# A nanobody interface with a Rhizobiaceae nucleotidyltransferase family protein

The target is a nucleotidyltransferase family protein from Rhizobiaceae.

Target sequence: MNRMEALIERRAETRHKTASARAERILEDARKHGVEMRIIGSLAKRSFHLHSDVDLLVSGPVDPARRLFIERLVAGHMRGTDIPYDLIFEADMTAGRVQELLDGCV

Starting nanobody (VHH) binder, numbered sequentially along the chain: EVQLVESGGGLVQAGGSLRLFCAASGFTFSRADFAWLRQAPGKRREWVAYILTPGFALYADSVRDRFTISRDNAKNTVSLQMNSLKPEDTAIYFCAATESRWIVAVGDQDALDHWGQGTQVTVSS

Folding the sequences together gives this model.
Amino acid sequence: MNRMEALIERRAETRHKTASARAERILEDARKHGVEMRIIGSLAKRSFHLHSDVDLLVSGPVDPARRLFIERLVAGHMRGTDIPYDLIFEADMTAGRVQELLDGCV
Amino acid sequence: EVQLVESGGGLVQAGGSLRLFCAASGFTFSRADFAWLRQAPGKRREWVAYILTPGFALYADSVRDRFTISRDNAKNTVSLQMNSLKPEDTAIYFCAATESRWIVAVGDQDALDHWGQGTQVTVSS
């Protein structure tokens, strides 16, 4: 591994640790407010790279006020990280679409 | 102490139906995800159905449209309704569970924290 590759890998590892820590805080905070959330995508699959997003799945039904609350909660925890995120609502999708999202290659 | 206990297995003719049950205790049932897996003689254990809290169900292609997983949070039970059974469905069926909120992939058996002892299903031709 050359020096440039080692630098890129170290930065990706630091970013992964930050993303994981923030995602865990989000899930805990959401649960305190009765919202079940999951970490999915590249973060869950240990394929988190310098340009990867944090993907979060919100379980169950959500009304518009609850949706806004969740969006603000996640944005607050991710503030200052410069890490993009996607907030995905199960309620917005069909069962088949959710399964496609969770299967990845499976 | 965490326990998962399967029941409802048995012998059934091809084309028939069978319902499996998994009784869970020793953890917060409503916060866990559950899976049914099966292992046929001489084969690797494979994922069959997965149910996320509060109740979202996912299925392996081989059983889609024939099997239905469901959960009853009031009774702390998970069930697997198996219809249109084929001899290829003959296996030991395991109930398994995880409390993890990280989803690496549906069907990742290493992610399952708790396992039952299994119940035999035999489908005769």

Every structure and outcome here comes from computational prediction, not from an assay.

## Across the CDR loops

In the first round, the W102Q variant probably binds far less strongly than the starting design, which remains the incumbent. Binder Trp102, in CDR3, lies against target Ser20, Glu24, Ile39, Leu43 and Ala44 and hydrogen bonds to Glu24. With glutamine, no reliable complex is predicted. Glutamine can also donate a hydrogen bond, so what it lacks is presumably the broad nonpolar surface of the indole ring.

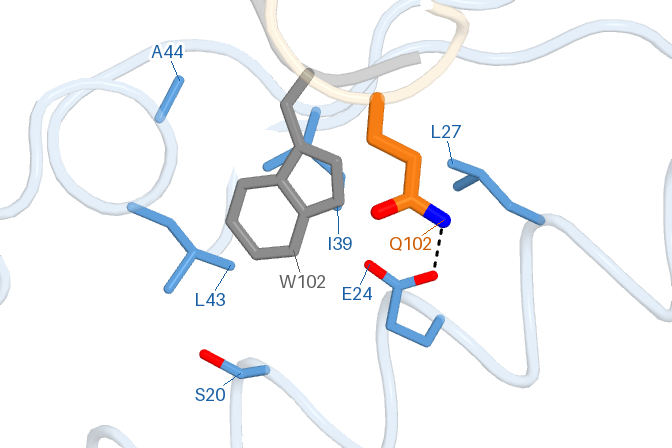
W102Q, with the old side chain in gray, the new one in orange, and target Ser20, Glu24, Leu27, Ile39, Leu43 and Ala44 in blue. Here and below, any dashes link polar atoms that lie close in one sampled model; the text follows the consensus of the predictions, so the two can differ.

The G55D variant is predicted to engage the target more strongly than the incumbent does, and takes its place. Neither glycine nor aspartate at this CDR2 position keeps a consistent contact with the target. Over in CDR3, binder Val106 gains a main-chain hydrogen bond with the backbone of target Leu102. Replacing a flexible glycine may steady CDR2, but the local contacts do not explain the gain.

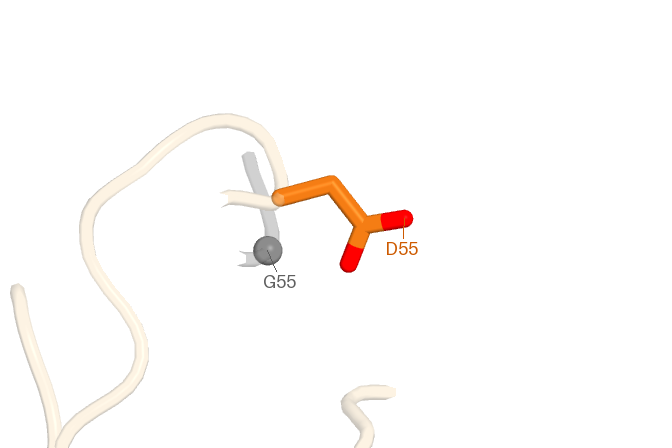
G55D, with no target residue near enough to be drawn.

After D33Q, the binder is expected to bind much more loosely, and the edit is dropped. Binder Asp33, in CDR1, forms a salt bridge with Arg38 on a strand of the target. The glutamine variant cannot be placed on the target with confidence. Its side chain is both neutral and longer, so this round cannot separate charge from fit.

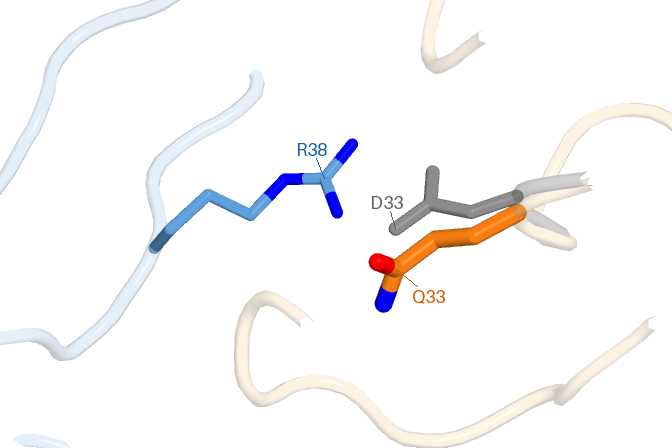
D33Q beside target Arg38, with the variant laid onto the earlier design's pose.

## The CDR2 face

F56M on the binder moves predicted binding up, and the variant becomes the incumbent. Phe56 in CDR2 rests against target Glu90, Ala95 and Val98, and methionine touches the same residues. The contacts alone therefore do not explain the difference. A flexible, unbranched side chain may follow this helical surface more closely than a rigid ring can.

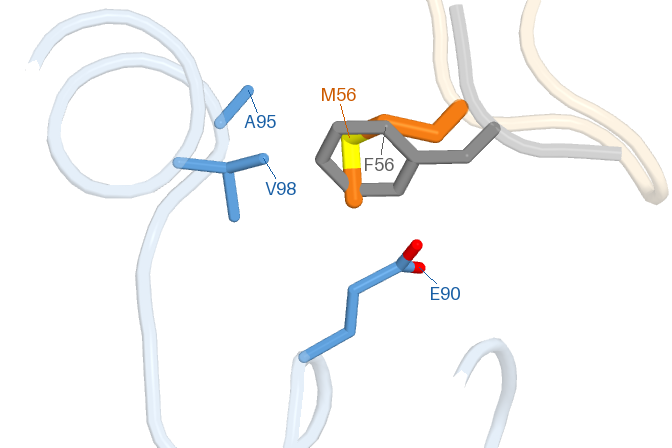
F56M with target Glu90, Ala95 and Val98.

In mutant L52D, computed target binding is greatly diminished, so leucine stays. Binder Leu52 only grazes target Arg38 and Leu102, yet aspartate leaves the complex without a dependable arrangement. A nearby arginine evidently does not guarantee a useful salt bridge. The leucine may support the shape of CDR2, or occupy a sheltered spot where stripping water from a carboxylate is costly.

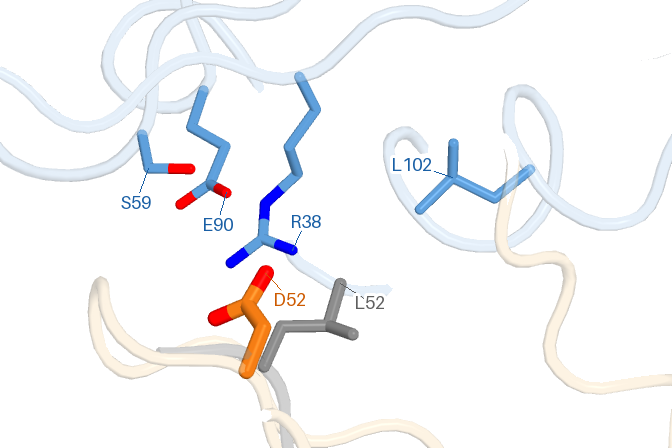
L52D overlaid on the earlier design's pose, with target Arg38, Ser59, Glu90 and Leu102.

The L58Y edit compromises predicted affinity and is not kept. Binder Leu58 sits against target Gln99. Tyrosine retains that contact, reaches target Val98 and Leu102, and hydrogen bonds to Glu90, while binder Met56 loses its contact with Val98. The ring may win its extra contacts by disturbing a neighbour that already fits well.

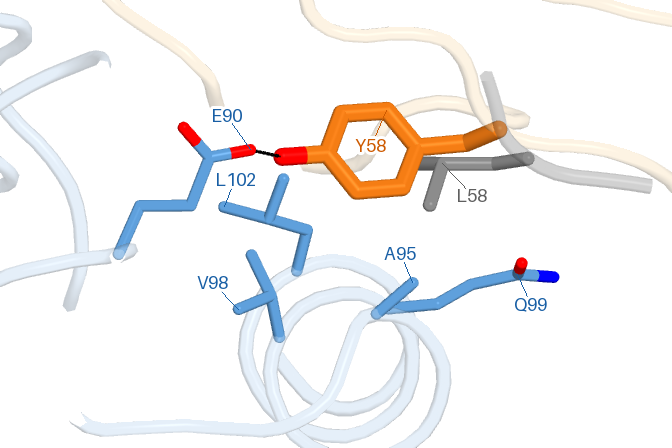
L58Y among target Glu90, Ala95, Val98, Gln99 and Leu102.

## Around target Arg31 and Arg38

The R101L variant is predicted to bind about as strongly as the incumbent, which stays. At this stage binder Arg101, in CDR3, leans on target Leu27 and Arg38 and forms a salt bridge with Glu36, but lies close to the positive charges of target Arg31 and Arg38. Leucine keeps the packing and the backbone hydrogen bond with target Ile39. It gives up attraction and repulsion together, and the two may roughly cancel.

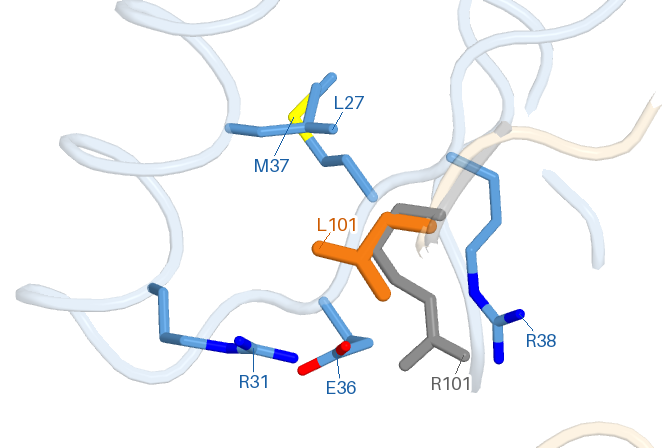
R101L with target Leu27, Arg31, Glu36, Met37 and Arg38.

The R101E variant, as modelled, engages the target far less strongly than the incumbent does and is set aside. Glutamate keeps the contact with target Leu27 and the backbone bond to Ile39, and gains a salt bridge with target Arg31. However, it no longer packs against Arg38, and it brings a negative charge close to Glu36, arginine's former partner. On this patch of mixed charge, those costs appear to outweigh the new pairing.

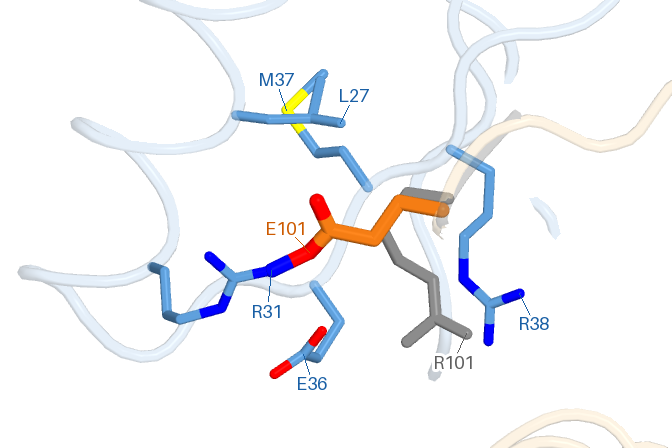
R101E with target Leu27, Arg31, Glu36, Met37 and Arg38.

After D33E, the binder is expected to hold the target much more loosely, so aspartate is retained. The salt bridge from binder Asp33 to target Arg38 gives way to a complex too uncertain to interpret. Glutamate preserves the charge and adds just one methylene group, which suggests that the exact placement of the carboxylate matters.

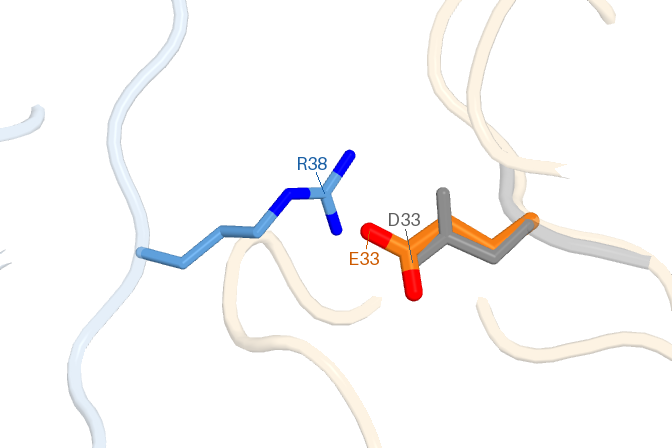
D33E beside target Arg38, with the variant superimposed on the earlier design's pose.

D33Y on the binder sends computed binding sharply down, and the incumbent stands. Tyrosine puts a large neutral ring in place of the acid that pairs with target Arg38, and again no trustworthy binding mode emerges. Taken with glutamine and glutamate, it points to a site suited to a short acid, with little tolerance for anything longer.

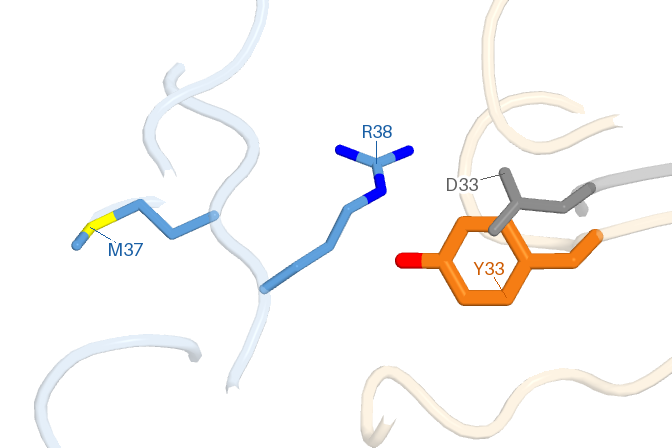
D33Y with target Met37 and Arg38.

## CDR2 and the target strand

In mutant P54S, predicted target binding is enhanced, and the edit is carried forward. Binder Pro54, in CDR2, touches target Ser59, whereas serine hydrogen bonds to target Glu90. A small hydroxyl suits that carboxylate, and removing proline may also let the loop settle differently.

The adjustment spreads, so the new bond may not be the whole explanation. Binder Leu58 now meets target Ala95, and binder Thr53 loses a backbone hydrogen bond to target Arg38. Binder Arg101 comes to rest against target Arg31, losing both its salt bridge with Glu36 and its close approach to the like charge of Arg38.

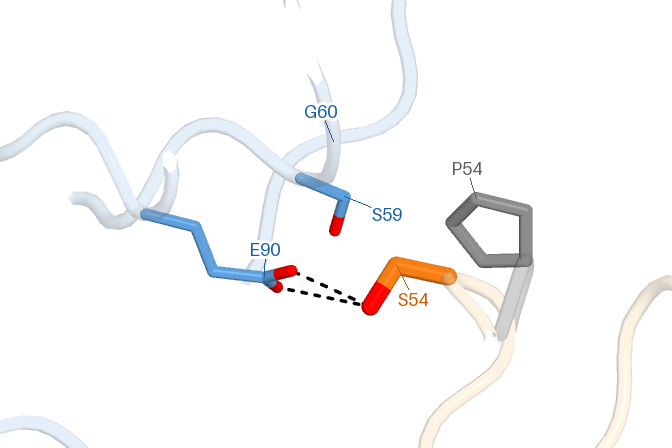
P54S with target Ser59, Gly60 and Glu90.

The L58W edit severely compromises modelled affinity and is discarded. Binder Leu58 lies against target Ala95 and Gln99. Tryptophan keeps Gln99 but trades Ala95 for Leu102 and Asp103, hydrogen bonding to the latter, and binder Arg64 gains packing against Gln99. Meanwhile binder Met56 parts from target Ala95, binder Ile103 from target Leu102, and binder Arg31 from target Arg31. As with tyrosine, added bulk seems to unsettle other contacts, here across all three CDRs.

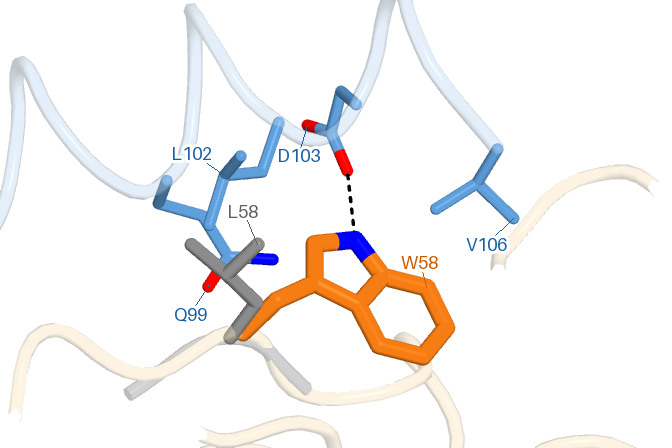
L58W with target Gln99, Leu102, Asp103 and Val106, the old binder laid onto the new pose.

The I103D variant is predicted to bind far less strongly, leaving the incumbent unchanged. Binder Ile103, in CDR3, packs against target Arg38 and Leu102 while its backbone hydrogen bonds with that of Ile39. Aspartate yields no convincing placement of the binder. The likely cause is a charge where nonpolar packing supports the backbone pairing, and, as at position 52, the nearby Arg38 does not appear to compensate.

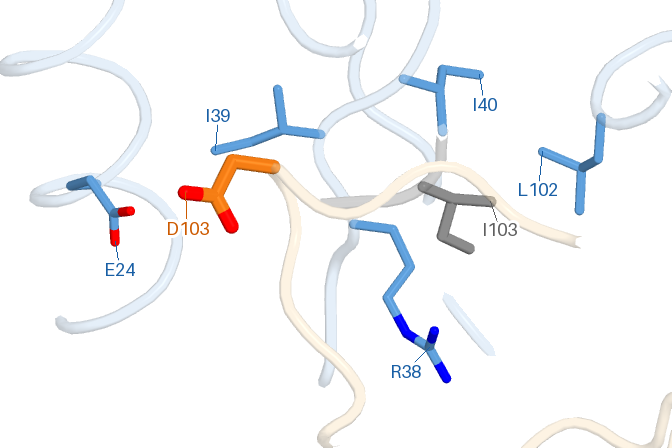
I103D overlaid on the earlier design's pose, with target Glu24, Arg38, Ile39, Ile40 and Leu102.

The A57Y variant is computed to engage the target much less strongly than the incumbent does, so alanine remains. Both side chains at this CDR2 position merely brush target Ala95, although the neighbouring binder Leu58 loses its packing there. The ring may distort the loop, but so modest a change in contacts does not account for so large a loss.

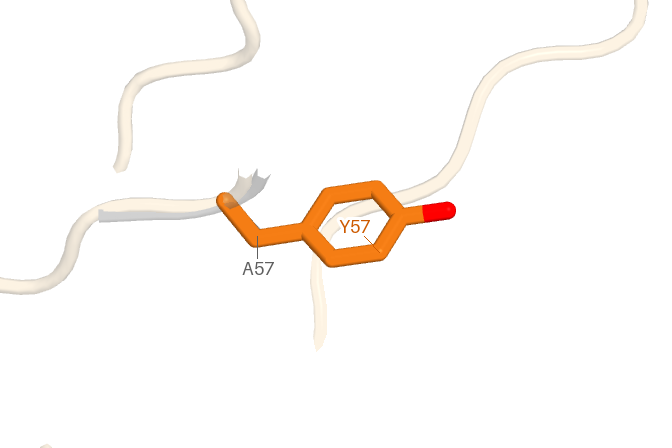
A57Y, with no target residue within drawing distance.

## The flanks of the interface

After R31N, the binder is expected to bind much as before, and the edit is not adopted. Binder Arg31, in CDR1, lies against target Arg31 despite their like charges. Asparagine hardly reaches that residue, and binder Arg101 regains its salt bridge with target Glu36. More favourable electrostatics may offset the lost packing, or the position may simply contribute little.

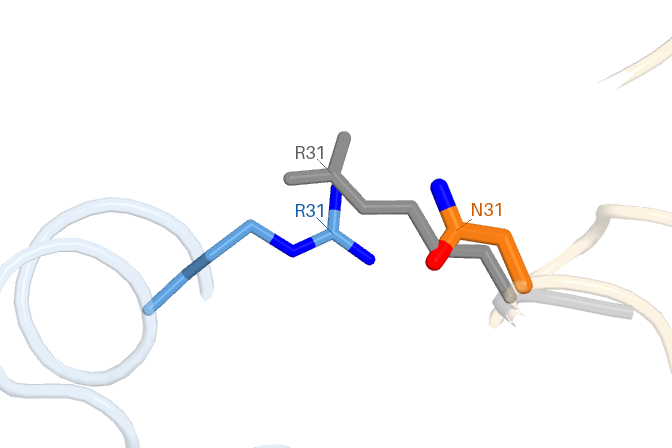
R31N on the binder, opposite target Arg31.

R101F on the binder brings predicted binding down, and arginine is kept. In the incumbent, Arg101 contacts target Leu27 and Arg31 and donates a hydrogen bond to the Leu27 backbone. Phenylalanine preserves the packing and the main-chain pairing with Ile39, but not the bond to Leu27. Binder Trp102 also loses its hydrogen bond to target Glu24. Since nonpolar leucine is tolerated in an earlier background, the ring's shape and its effect on Trp102 are likelier causes than the missing charge.

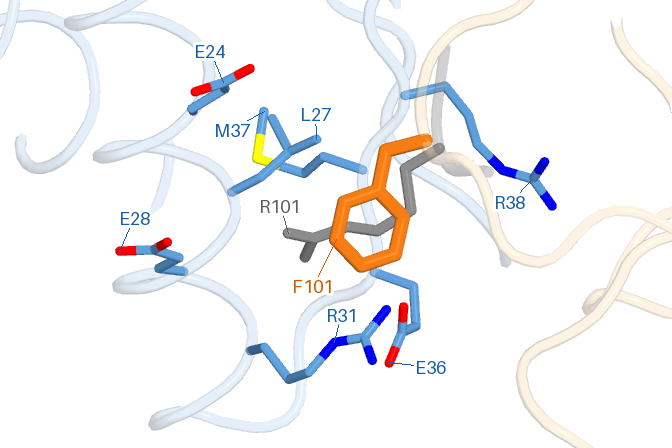
R101F with target Glu24, Leu27, Glu28, Arg31, Glu36, Met37 and Arg38.

In mutant L58K, modelled target binding is drastically diminished, and the incumbent holds. Binder Leu58 covers target Ala95 and Gln99, whereas the lysine variant has no well-defined position on the target. A charged amine is probably poorly accommodated here. Together with the aromatic edits, this suggests a site for a nonpolar side chain of moderate size.

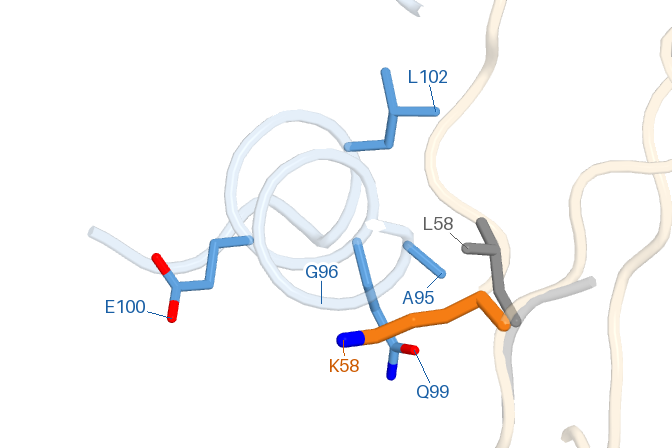
L58K superimposed on the earlier design's pose, with target Ala95, Gly96, Gln99, Glu100 and Leu102.

The A105I edit lowers predicted affinity and is left out. Binder Ala105, in CDR3, makes only glancing contact with target Leu102 and Gly104, while isoleucine packs against target Asp103. The added contact does not explain the loss, though a branched hydrophobic group may gain little beside an acid and may constrain the loop.

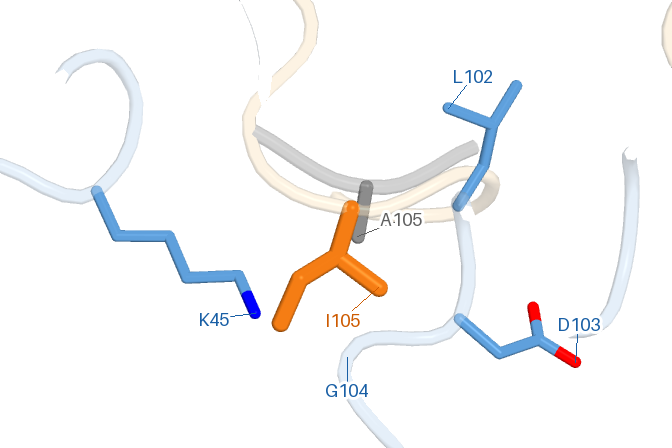
A105I with target Lys45, Leu102, Asp103 and Gly104.

The M56F variant, which restores the starting residue, is predicted to bind far less strongly, so methionine stays. Both side chains again contact target Glu90, Ala95 and Val98, but with phenylalanine, binder Leu58 loses touch with Ala95. Methionine is thus preferred with either proline or serine at position 54, perhaps because it adapts more readily to the space available.

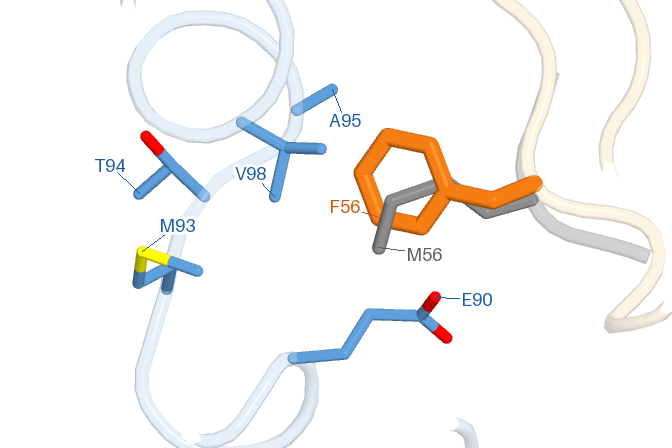
M56F with target Glu90, Met93, Thr94, Ala95 and Val98.

## The interface as a whole

The best design of the series carries P54S+G55D+F56M, all in CDR2, and is predicted to bind far more strongly than the start.

Final sequence: EVQLVESGGGLVQAGGSLRLFCAASGFTFSRADFAWLRQAPGKRREWVAYILTSDMALYADSVRDRFTISRDNAKNTVSLQMNSLKPEDTAIYFCAATESRWIVAVGDQDALDHWGQGTQVTVSS

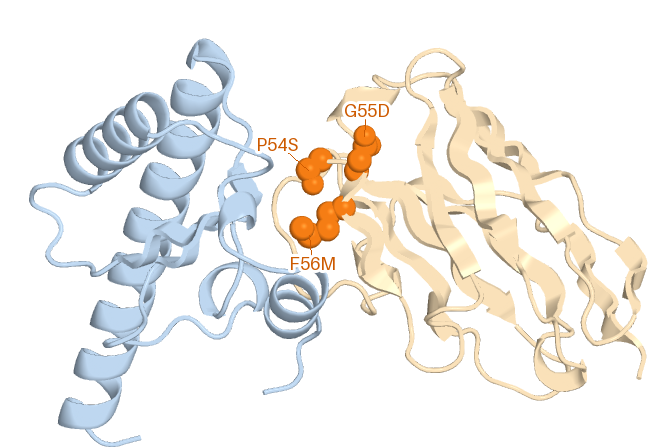
The final complex, with the target in pale blue, the binder in pale orange, and the side chains that differ from the start as orange spheres.

The predictions favor a binder that grips the target strand and its adjoining helices through Asp33, Trp102 and Ile103. These supply a short acid for target Arg38, a broad aromatic ring for the surface around target Glu24, Ile39 and Leu43, and a nonpolar side chain against target Arg38 and Leu102. Binder residues 101 and 103 add backbone hydrogen bonds with target Ile39.

In CDR2, they favor modest size: leucine at 52 and 58, a small hydrogen-bond donor at 54 for target Glu90, flexible methionine at 56 and alanine at 57. Aspartate is preferred to glycine at 55 without an evident partner. Elsewhere there is some latitude, with asparagine tolerated at binder position 31 and leucine at 101.

The predictions disfavor a longer side chain at binder position 33, loss of the ring at 102, acids at 52, 101 or 103, lysine at 58, isoleucine at 105, and aromatic rings at 56, 57, 58 or 101. On this target, they reward side chains that fit alongside their neighbours over those that simply reach more residues.